The target is a post-transcriptional regulator from Thermobacillus: MTEDELNAMIENLCQSKAEEFRMLGYEDVTGRDIWECVSENYHKTGQPPLHRVVNDILSLKVTQFMNYVTLGAYRGMRF

The starting antibody Fv, numbered sequentially along each chain: VH: EVQLVESGGGLVKPGGSLKLSCAASGFTFDTGSMSWVRQTPEKRLELVAHIILSKGWTYYPDTVKGRFTISRDNAKNTLYLQMSSLKSEDTAMYYCTRNYDGGQFFAYWGQGTTLTVSS VL: DIVMTQSHKFMSTSVGDRVSITCKASQDIENYLAWYQQRPGQSPKLLIYSASSRHTGVPDRFTGSGSGTDFTFTISSVQAEDLAVYYCQQYDLIKMTFGGGTKLEIK

Co-folded model of the target and the binder:
Amino acid sequence: MTEDELNAMIENLCQSKAEEFRMLGYEDVTGRDIWECVSENYHKTGQPPLHRVVNDILSLKVTQFMNYVTLGAYRGMRF
Amino acid sequence: EVQLVESGGGLVKPGGSLKLSCAASGFTFDTGSMSWVRQTPEKRLELVAHIILSKGWTYYPDTVKGRFTISRDNAKNTLYLQMSSLKSEDTAMYYCTRNYDGGQFFAYWGQGTTLTVSS
Amino acid sequence: DIVMTQSHKFMSTSVGDRVSITCKASQDIENYLAWYQQRPGQSPKLLIYSASSRHTGVPDRFTGSGSGTDFTFTISSVQAEDLAVYYCQQYDLIKMTFGGGTKLEIK
Repeated sequence: MTEDELNAMIENLCQSKAEEFRMLGYEDVTGRDIWECVSENYHKTGQPPLHRVVNDILSLKVTQFMNYVTLGAYRGMRF
Repeated sequence: EVQLVESGGGLVKPGGSLKLSCAASGFTFDTGSMSWVRQTPEKRLELVAHIILSKGWTYYPDTVKGRFTISRDNAKNTLYLQMSSLKSEDTAMYYCTRNYDGGQFFAYWGQGTTLTVSS
Repeated sequence: DIVMTQSHKFMSTSVGDRVSITCKASQDIENYLAWYQQRPGQSPKLLIYSASSRHTGVPDRFTGSGSGTDFTFTISSVQAEDLAVYYCQQYDLIKMTFGGGTKLEIK
């Protein structure tokens, strides 16, 4: 499996998770929003093996996602 | 200090429209989440509308979806609730609320503004 | 929808007593539960979040416990100013829902 095929699979998983969260109520959630949430710590620790990335996407709960998107003050304080 | 001050409530006939305002201060307005929560005459509390300020994402329960719109003006630090096709069951005290801690609970509440829908 | 049930609409107590208010969720919500106090003529005030964490400035006589579906809010020694309605609220889903409230009356 090429790196492009792996990235496409990750993108498809994020799109599927975004659709799940749109069905729960936030109709504008995108796969990019999911990836930004899941990968938040990867810039510090390095991207983990694929099976862990897949697990991080599939196991993401809407509550955890909402906690991430509402932590704007932490992002603002990072400035 | 977080402060939330609602205004714009009043008496409206069924089918009418009204816009509520919430003047906000004491926090960076384009972060966290804000909501409108109403309290009916029977003292029941209900989420009416919710917005993620950094993303502009909104949520409405089915009881108001299509009739109510939450919005904001970041330059004025003001949250709005545009209400239309009002029904008698919309009669309530309307609270502006905010949470910063990432949860979907309501850490800060304004004093409320009253909407009465009556013929 | 997650239905939050507070089985007692009213409870009477006396200053100094220990009182517990219960809240039951219609499905497992882990610890995503908050408790609010509403004194007469006032807005609701957050007391407890995450089932057991006190919000800033909340006296330690107010405690919360439970997880999953069964939650308890306890006042260890009731004060006169604790006359209020107490609400639970779940935030496990985007559609946050409240219990019907329990009015605490002081004799």

All structures here were predicted, and the effect of each change was inferred from those predictions rather than measured.

The first candidate was light-chain Tyr32Ala, in CDR-L1, where the tyrosine rested against the target's Thr63. The mutant was predicted to bind about as well as the starting design, which remained the running best. Alanine made no lasting contact, and the salt bridge from light-chain Asp92 to the target's Lys61 also disappeared. Apparently neither interaction mattered much at this stage.

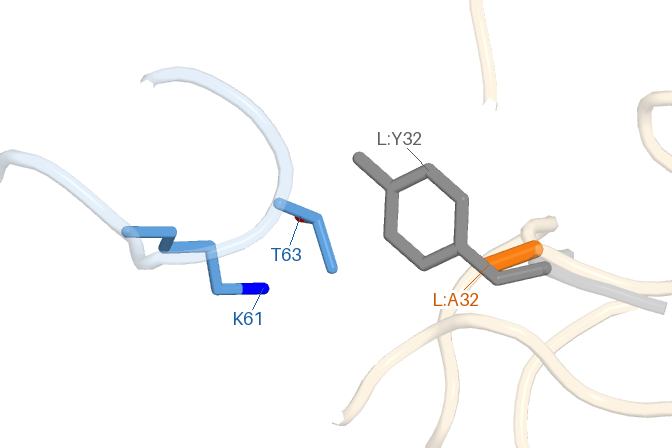
Light-chain Tyr32Ala near the target's Lys61 and Thr63, with the old side chain gray, the new one orange and target residues blue. In every panel, a dashed line is a polar contact in that particular model; only those that persist from model to model count as bonds in the text.

Next came heavy-chain Gly102Leu, at a CDR-H3 glycine that grazed the target's helical Asn67, Thr70 and Leu71. Relative to the running best, predicted binding deteriorated. The antibody could not be placed reliably on the target, so there were no new contacts to read. Leucine may have been too bulky for a loop lying against a helix.

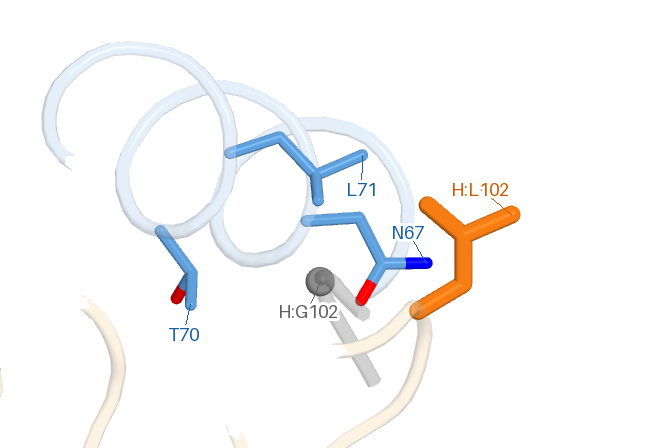
Heavy-chain Gly102Leu beside the target's Asn67, Thr70 and Leu71.

Heavy-chain Gly102Ala put just a methyl group at the same spot. Modelled binding dropped, again without a dependable structure. Since even alanine was unwelcome, the position may have had no room for a side chain, or needed a backbone shape that glycine adopts most easily.

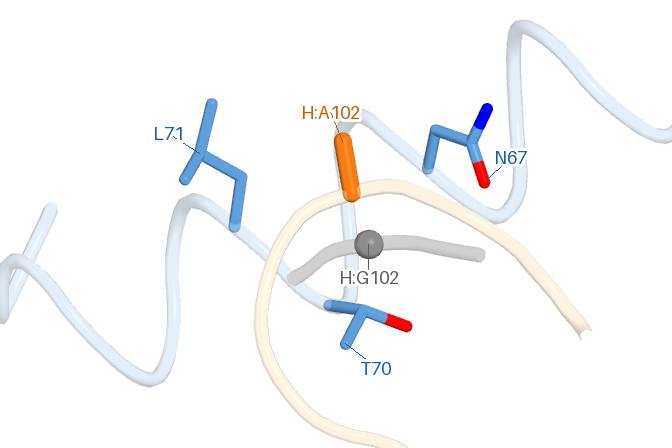
Heavy-chain Gly102Ala with the target's Asn67, Thr70 and Leu71.

Heavy-chain Ile52Tyr/Tyr100Met changed two loops at once. Ile52, in CDR-H2, nestled against the target's Tyr26 and Met66, while Tyr100, in CDR-H3, skimmed Thr70, Leu71, Gly72 and Met77. This mutant was expected to bind less tightly than the running best, and its placement was uncertain. A tyrosine could have crowded the isoleucine's hydrophobic niche, but the two changes could not be separated.

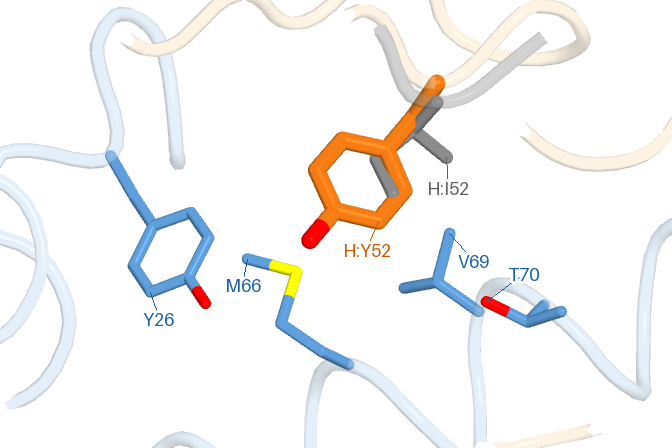
Heavy-chain Ile52Tyr among the target's Tyr26, Met66, Val69 and Thr70.

In heavy-chain Ser33Tyr/Trp57Ser, the CDR-H1 serine had only brushed the target's Thr70, whereas the CDR-H2 tryptophan lay across Asp28, Val29, Asp33, Phe65 and Val69. Predicted binding declined, and no trustworthy complex emerged. Losing so broad a contact was a plausible cause, although the new tyrosine might also have interfered.

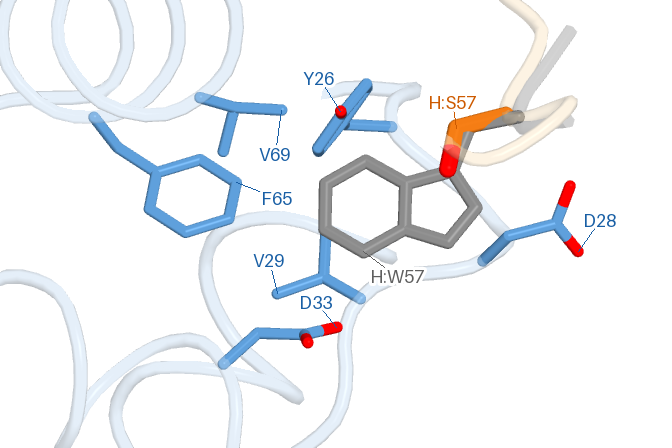
Heavy-chain Trp57Ser with the target's Tyr26, Asp28, Val29, Asp33, Phe65 and Val69.

Heavy-chain Trp57Tyr altered that tryptophan alone, keeping an aromatic ring over the same patch. Binding fell, according to the model, and the docking was again unreliable. The patch seemed to need more than aromatic character, probably the wide indole surface that could span the target's loop and its neighbouring helices.

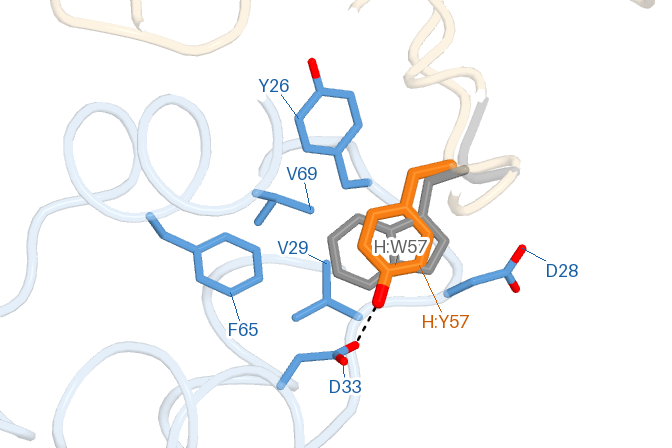
Heavy-chain Trp57Tyr against the target's Tyr26, Asp28, Val29, Asp33, Phe65 and Val69.

Heavy-chain Gly32Tyr placed a large ring in CDR-H1, where the glycine lightly touched the target's Thr70. The mutant was predicted to bind more weakly than the running best. No convincing arrangement was found, perhaps because a side chain here obstructed the loop's approach to the helix.

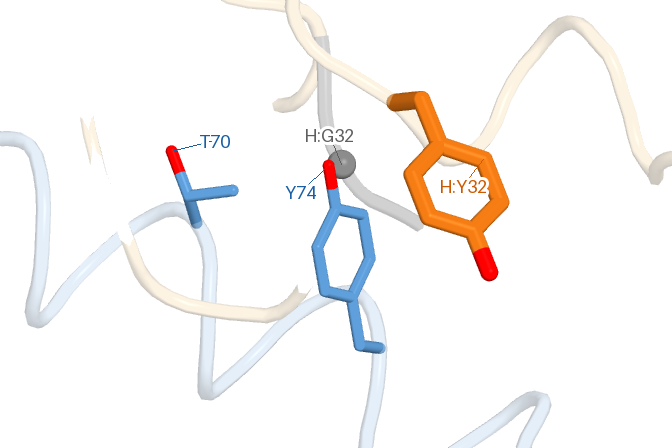
Heavy-chain Gly32Tyr near the target's Thr70 and Tyr74.

Heavy-chain Gly32Asn offered Thr70 a smaller, polar neighbour in place of the same glycine. Computed binding worsened here too, and the complex stayed poorly defined. Two quite different side chains had now fared alike, suggesting that glycine's small size or backbone freedom was what counted.

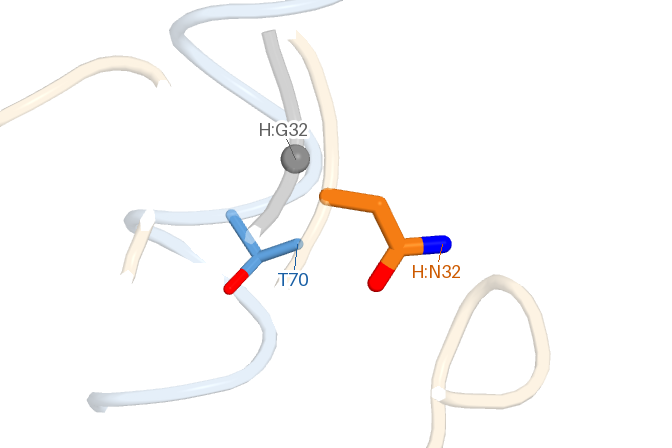
Heavy-chain Gly32Asn next to the target's Thr70.

Light-chain Asp92Tyr replaced the CDR-L3 aspartate that formed a salt bridge with the target's Lys61. Modelled binding rose, and this candidate became the running best. The new ring settled against the target's Thr63, light-chain Tyr32 gained a hydrogen bond to that threonine, and light-chain Ile94 gained a backbone hydrogen bond to the target's Tyr26. Meanwhile heavy-chain His50 let go of Tyr26, and heavy-chain Tyr59 eased away from Gly25. Salt bridges exposed to water often contribute little, so trading one for closer packing may have seated the light chain better.

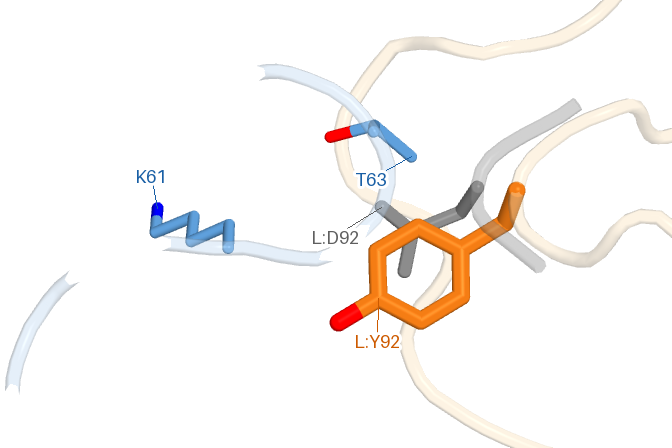
Light-chain Asp92Tyr with the target's Lys61 and Thr63.

On that new background, heavy-chain Asp101Leu/Gly102Tyr changed adjacent CDR-H3 residues. Both lay lightly against the target's Thr70 and Leu71, and the glycine also skirted Met66 and Asn67. The mutant was expected to bind far less tightly than the running best, and it could not be docked with any certainty. That fitted the earlier results at Gly102, though losing the aspartate may have contributed.

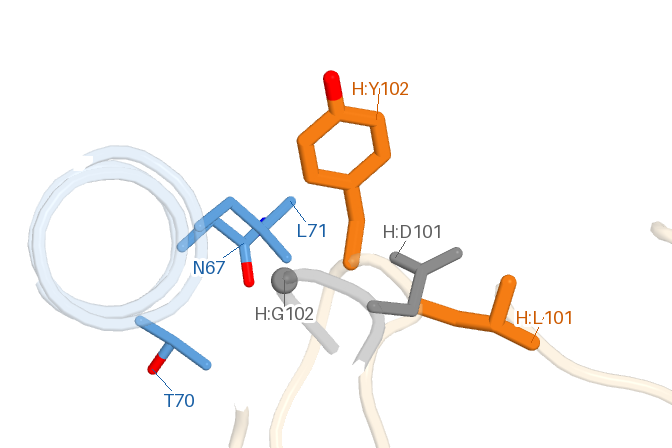
Heavy-chain Asp101Leu/Gly102Tyr beside the target's Asn67, Thr70 and Leu71.

Heavy-chain Leu53Val/Lys55Arg made two conservative changes in CDR-H2. Leu53 had no regular partner on the target, while Lys55 paired with Asp33 and leaned on Val69. Predicted binding deteriorated. Valine likewise stayed clear of the target, and arginine kept the lysine's contacts while adding a salt bridge to Glu36. The contacts did not explain the decline, and either change could have caused it.

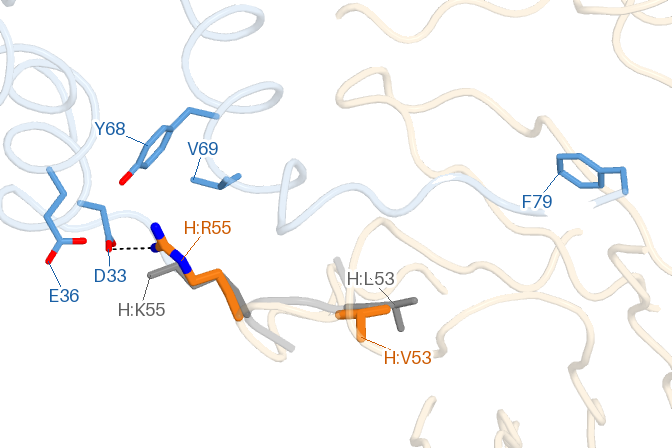
Heavy-chain Leu53Val/Lys55Arg with the target's Asp33, Glu36, Tyr68, Val69 and Phe79.

Heavy-chain Asp101Thr changed only the CDR-H3 aspartate that grazed the target's Thr70 and Leu71. Binding dropped in the model. Threonine just reached Asn67 instead, and heavy-chain Thr31 picked up the target's Tyr74, but heavy-chain Gln104 lost a hydrogen bond to Thr70 and light-chain Tyr92 came away from Thr63. The aspartate may have helped shape the loop, which would also fit the result when it became leucine.

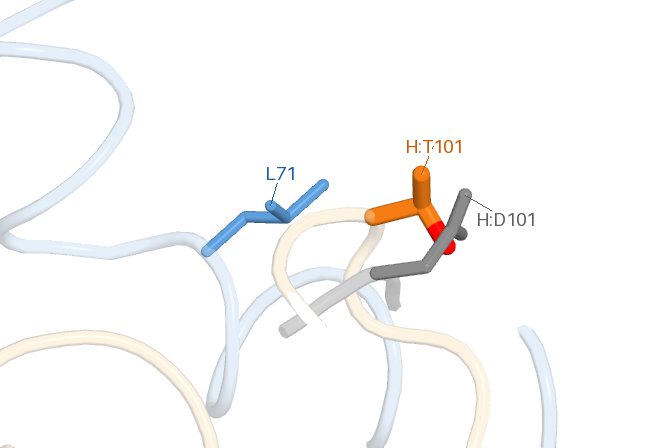
Heavy-chain Asp101Thr near the target's Leu71.

Heavy-chain Tyr59Arg swapped a CDR-H2 ring, by then only glancing off the target's Gly25, for a positive charge. The mutant was predicted to bind much more weakly than the running best, with no credible placement. The target's acidic Glu27 and Asp28 were nearby, yet evidently did not compensate. The light contact could not account for so large a loss, so the ring may have been supporting the surrounding antibody surface.

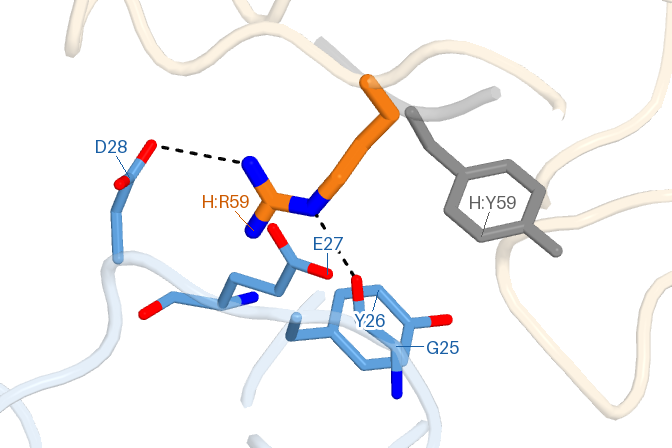
Heavy-chain Tyr59Arg alongside the target's Gly25, Tyr26, Glu27 and Asp28.

Light-chain Ile94Trp enlarged a CDR-L3 residue that lay against the target's Tyr26 and held it by a backbone hydrogen bond. Relative to the running best, computed binding declined. Tryptophan still touched Tyr26 and reached Met66, and heavy-chain Thr31 met the target's Tyr74, but the hydrogen bond was gone. The larger ring probably nudged the backbone out of position.

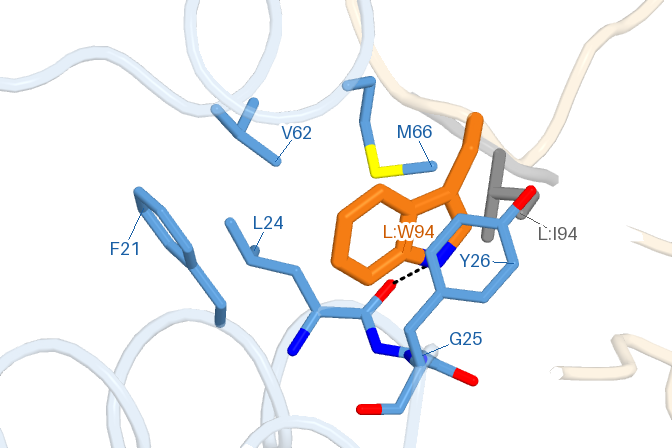
Light-chain Ile94Trp among the target's Phe21, Leu24, Gly25, Tyr26, Val62 and Met66.

Heavy-chain Thr31Gly/Gly103Asp removed a side chain from CDR-H1 and added one to CDR-H3. Thr31 had brushed the target's Thr70, Leu71 and Arg78, and Gly103 had brushed Asn67. Modelled binding rose sharply, making this the running best. Asp103 formed a hydrogen bond with Asn67, while Gly31 stayed in light contact with Thr70, Leu71 and now Tyr74. That tyrosine gained hydrogen bonds from heavy-chain Arg98 and, through the backbone, Thr28. Heavy-chain Trp57 also reached the target's Met66, although light-chain Glu30 lost its salt bridge to Lys61. Glycine may have made room for Tyr74 while aspartate anchored CDR-H3, but neither change was tested alone.

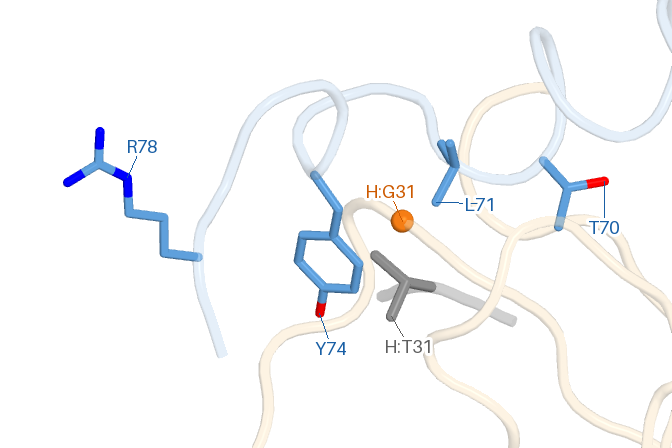
Heavy-chain Thr31Gly with the target's Thr70, Leu71, Tyr74 and Arg78.

Heavy-chain Tyr100Ser removed a CDR-H3 ring that now pressed against the target's Tyr74. The mutant was expected to bind less tightly than the running best. Serine had no stable contact, the hydrogen bonds from heavy-chain Thr28 and Arg98 to Tyr74 vanished, and Trp57 left Met66. New contacts from heavy-chain Gly102 to the target's Asn67, light-chain Glu30 to Lys61 and light-chain Leu93 to Leu24 did not make up the difference. The ring had likely helped hold Tyr74 where its other partners could reach it.

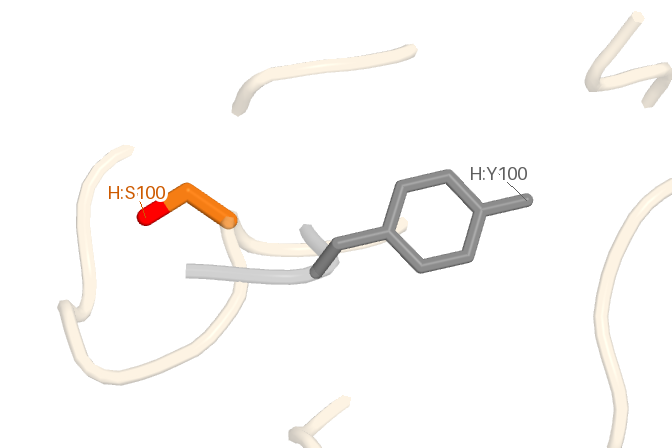
Heavy-chain Tyr100Ser, with the old binder laid onto the new pose and no target residue close enough to be drawn.

Heavy-chain Phe27Trp enlarged a CDR-H1 ring that only just reached the target's Tyr74. Predicted binding improved, and the change was kept. Tryptophan lay against Tyr74, Met77 and Phe79, and the salt bridge between light-chain Glu30 and the target's Lys61 returned. The broader ring probably gathered these greasy side chains of the target's C-terminal loop into a cluster that phenylalanine was too small to engage.

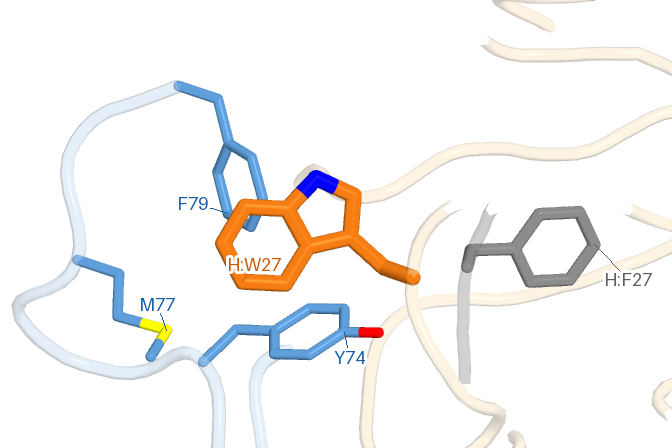
Heavy-chain Phe27Trp against the target's Tyr74, Met77 and Phe79.

That candidate was the best overall, carrying light-chain Asp92Tyr and heavy-chain Phe27Trp/Thr31Gly/Gly103Asp. It was predicted to bind far better than the starting design, with a confidently modelled interface.

Its sequence was: VH: EVQLVESGGGLVKPGGSLKLSCAASGWTFDGGSMSWVRQTPEKRLELVAHIILSKGWTYYPDTVKGRFTISRDNAKNTLYLQMSSLKSEDTAMYYCTRNYDGDQFFAYWGQGTTLTVSS VL: DIVMTQSHKFMSTSVGDRVSITCKASQDIENYLAWYQQRPGQSPKLLIYSASSRHTGVPDRFTGSGSGTDFTFTISSVQAEDLAVYYCQQYYLIKMTFGGGTKLEIK

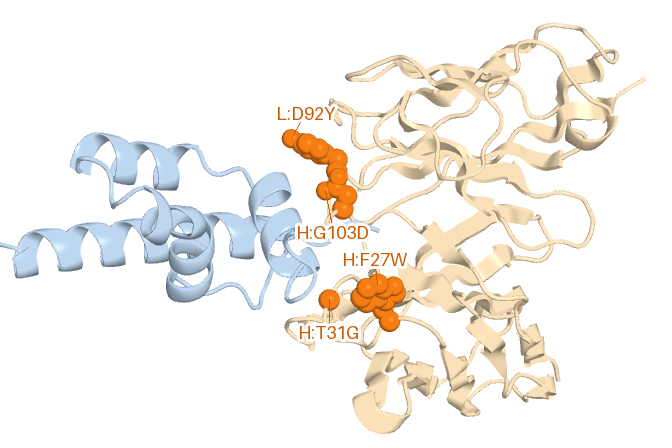
The final complex, with the target pale blue, the binder pale orange and the side chains that differ from the start as orange spheres.

For this target, the predictions favored large aromatic side chains on two patches. Heavy-chain Trp57 covered the surface around the target's Val29, Phe65, Met66 and Val69, with Ile52 alongside. Heavy-chain Trp27 and Tyr100 engaged the loop bearing Tyr74 and Phe79, supported by hydrogen bonds from Thr28 and Arg98 to Tyr74.

Along the target's helix at Asn67 to Leu71, the predictions favored small and polar residues: heavy-chain glycines at 32 and 102, Asp101, and the Gly31/Asp103 pair, with Asp103 and Gln104 bonding to Asn67 and Thr70. Elsewhere they favored light-chain Tyr92 against the target's Thr63, and light-chain Ile94 and heavy-chain Tyr59 beside its Tyr26. Salt bridges from heavy-chain Lys55 and Lys65 and light-chain Glu30 met the target's Asp33, Glu27 and Lys61, respectively.

The changes to avoid, by these predictions, were adding side chains at heavy-chain 32 or 102, shrinking Trp57 or Tyr100, replacing Tyr59 with arginine, and putting tryptophan at light-chain 94. Salt bridges were a poor guide, since predicted binding improved in a candidate that gave one up and worsened in another that added one.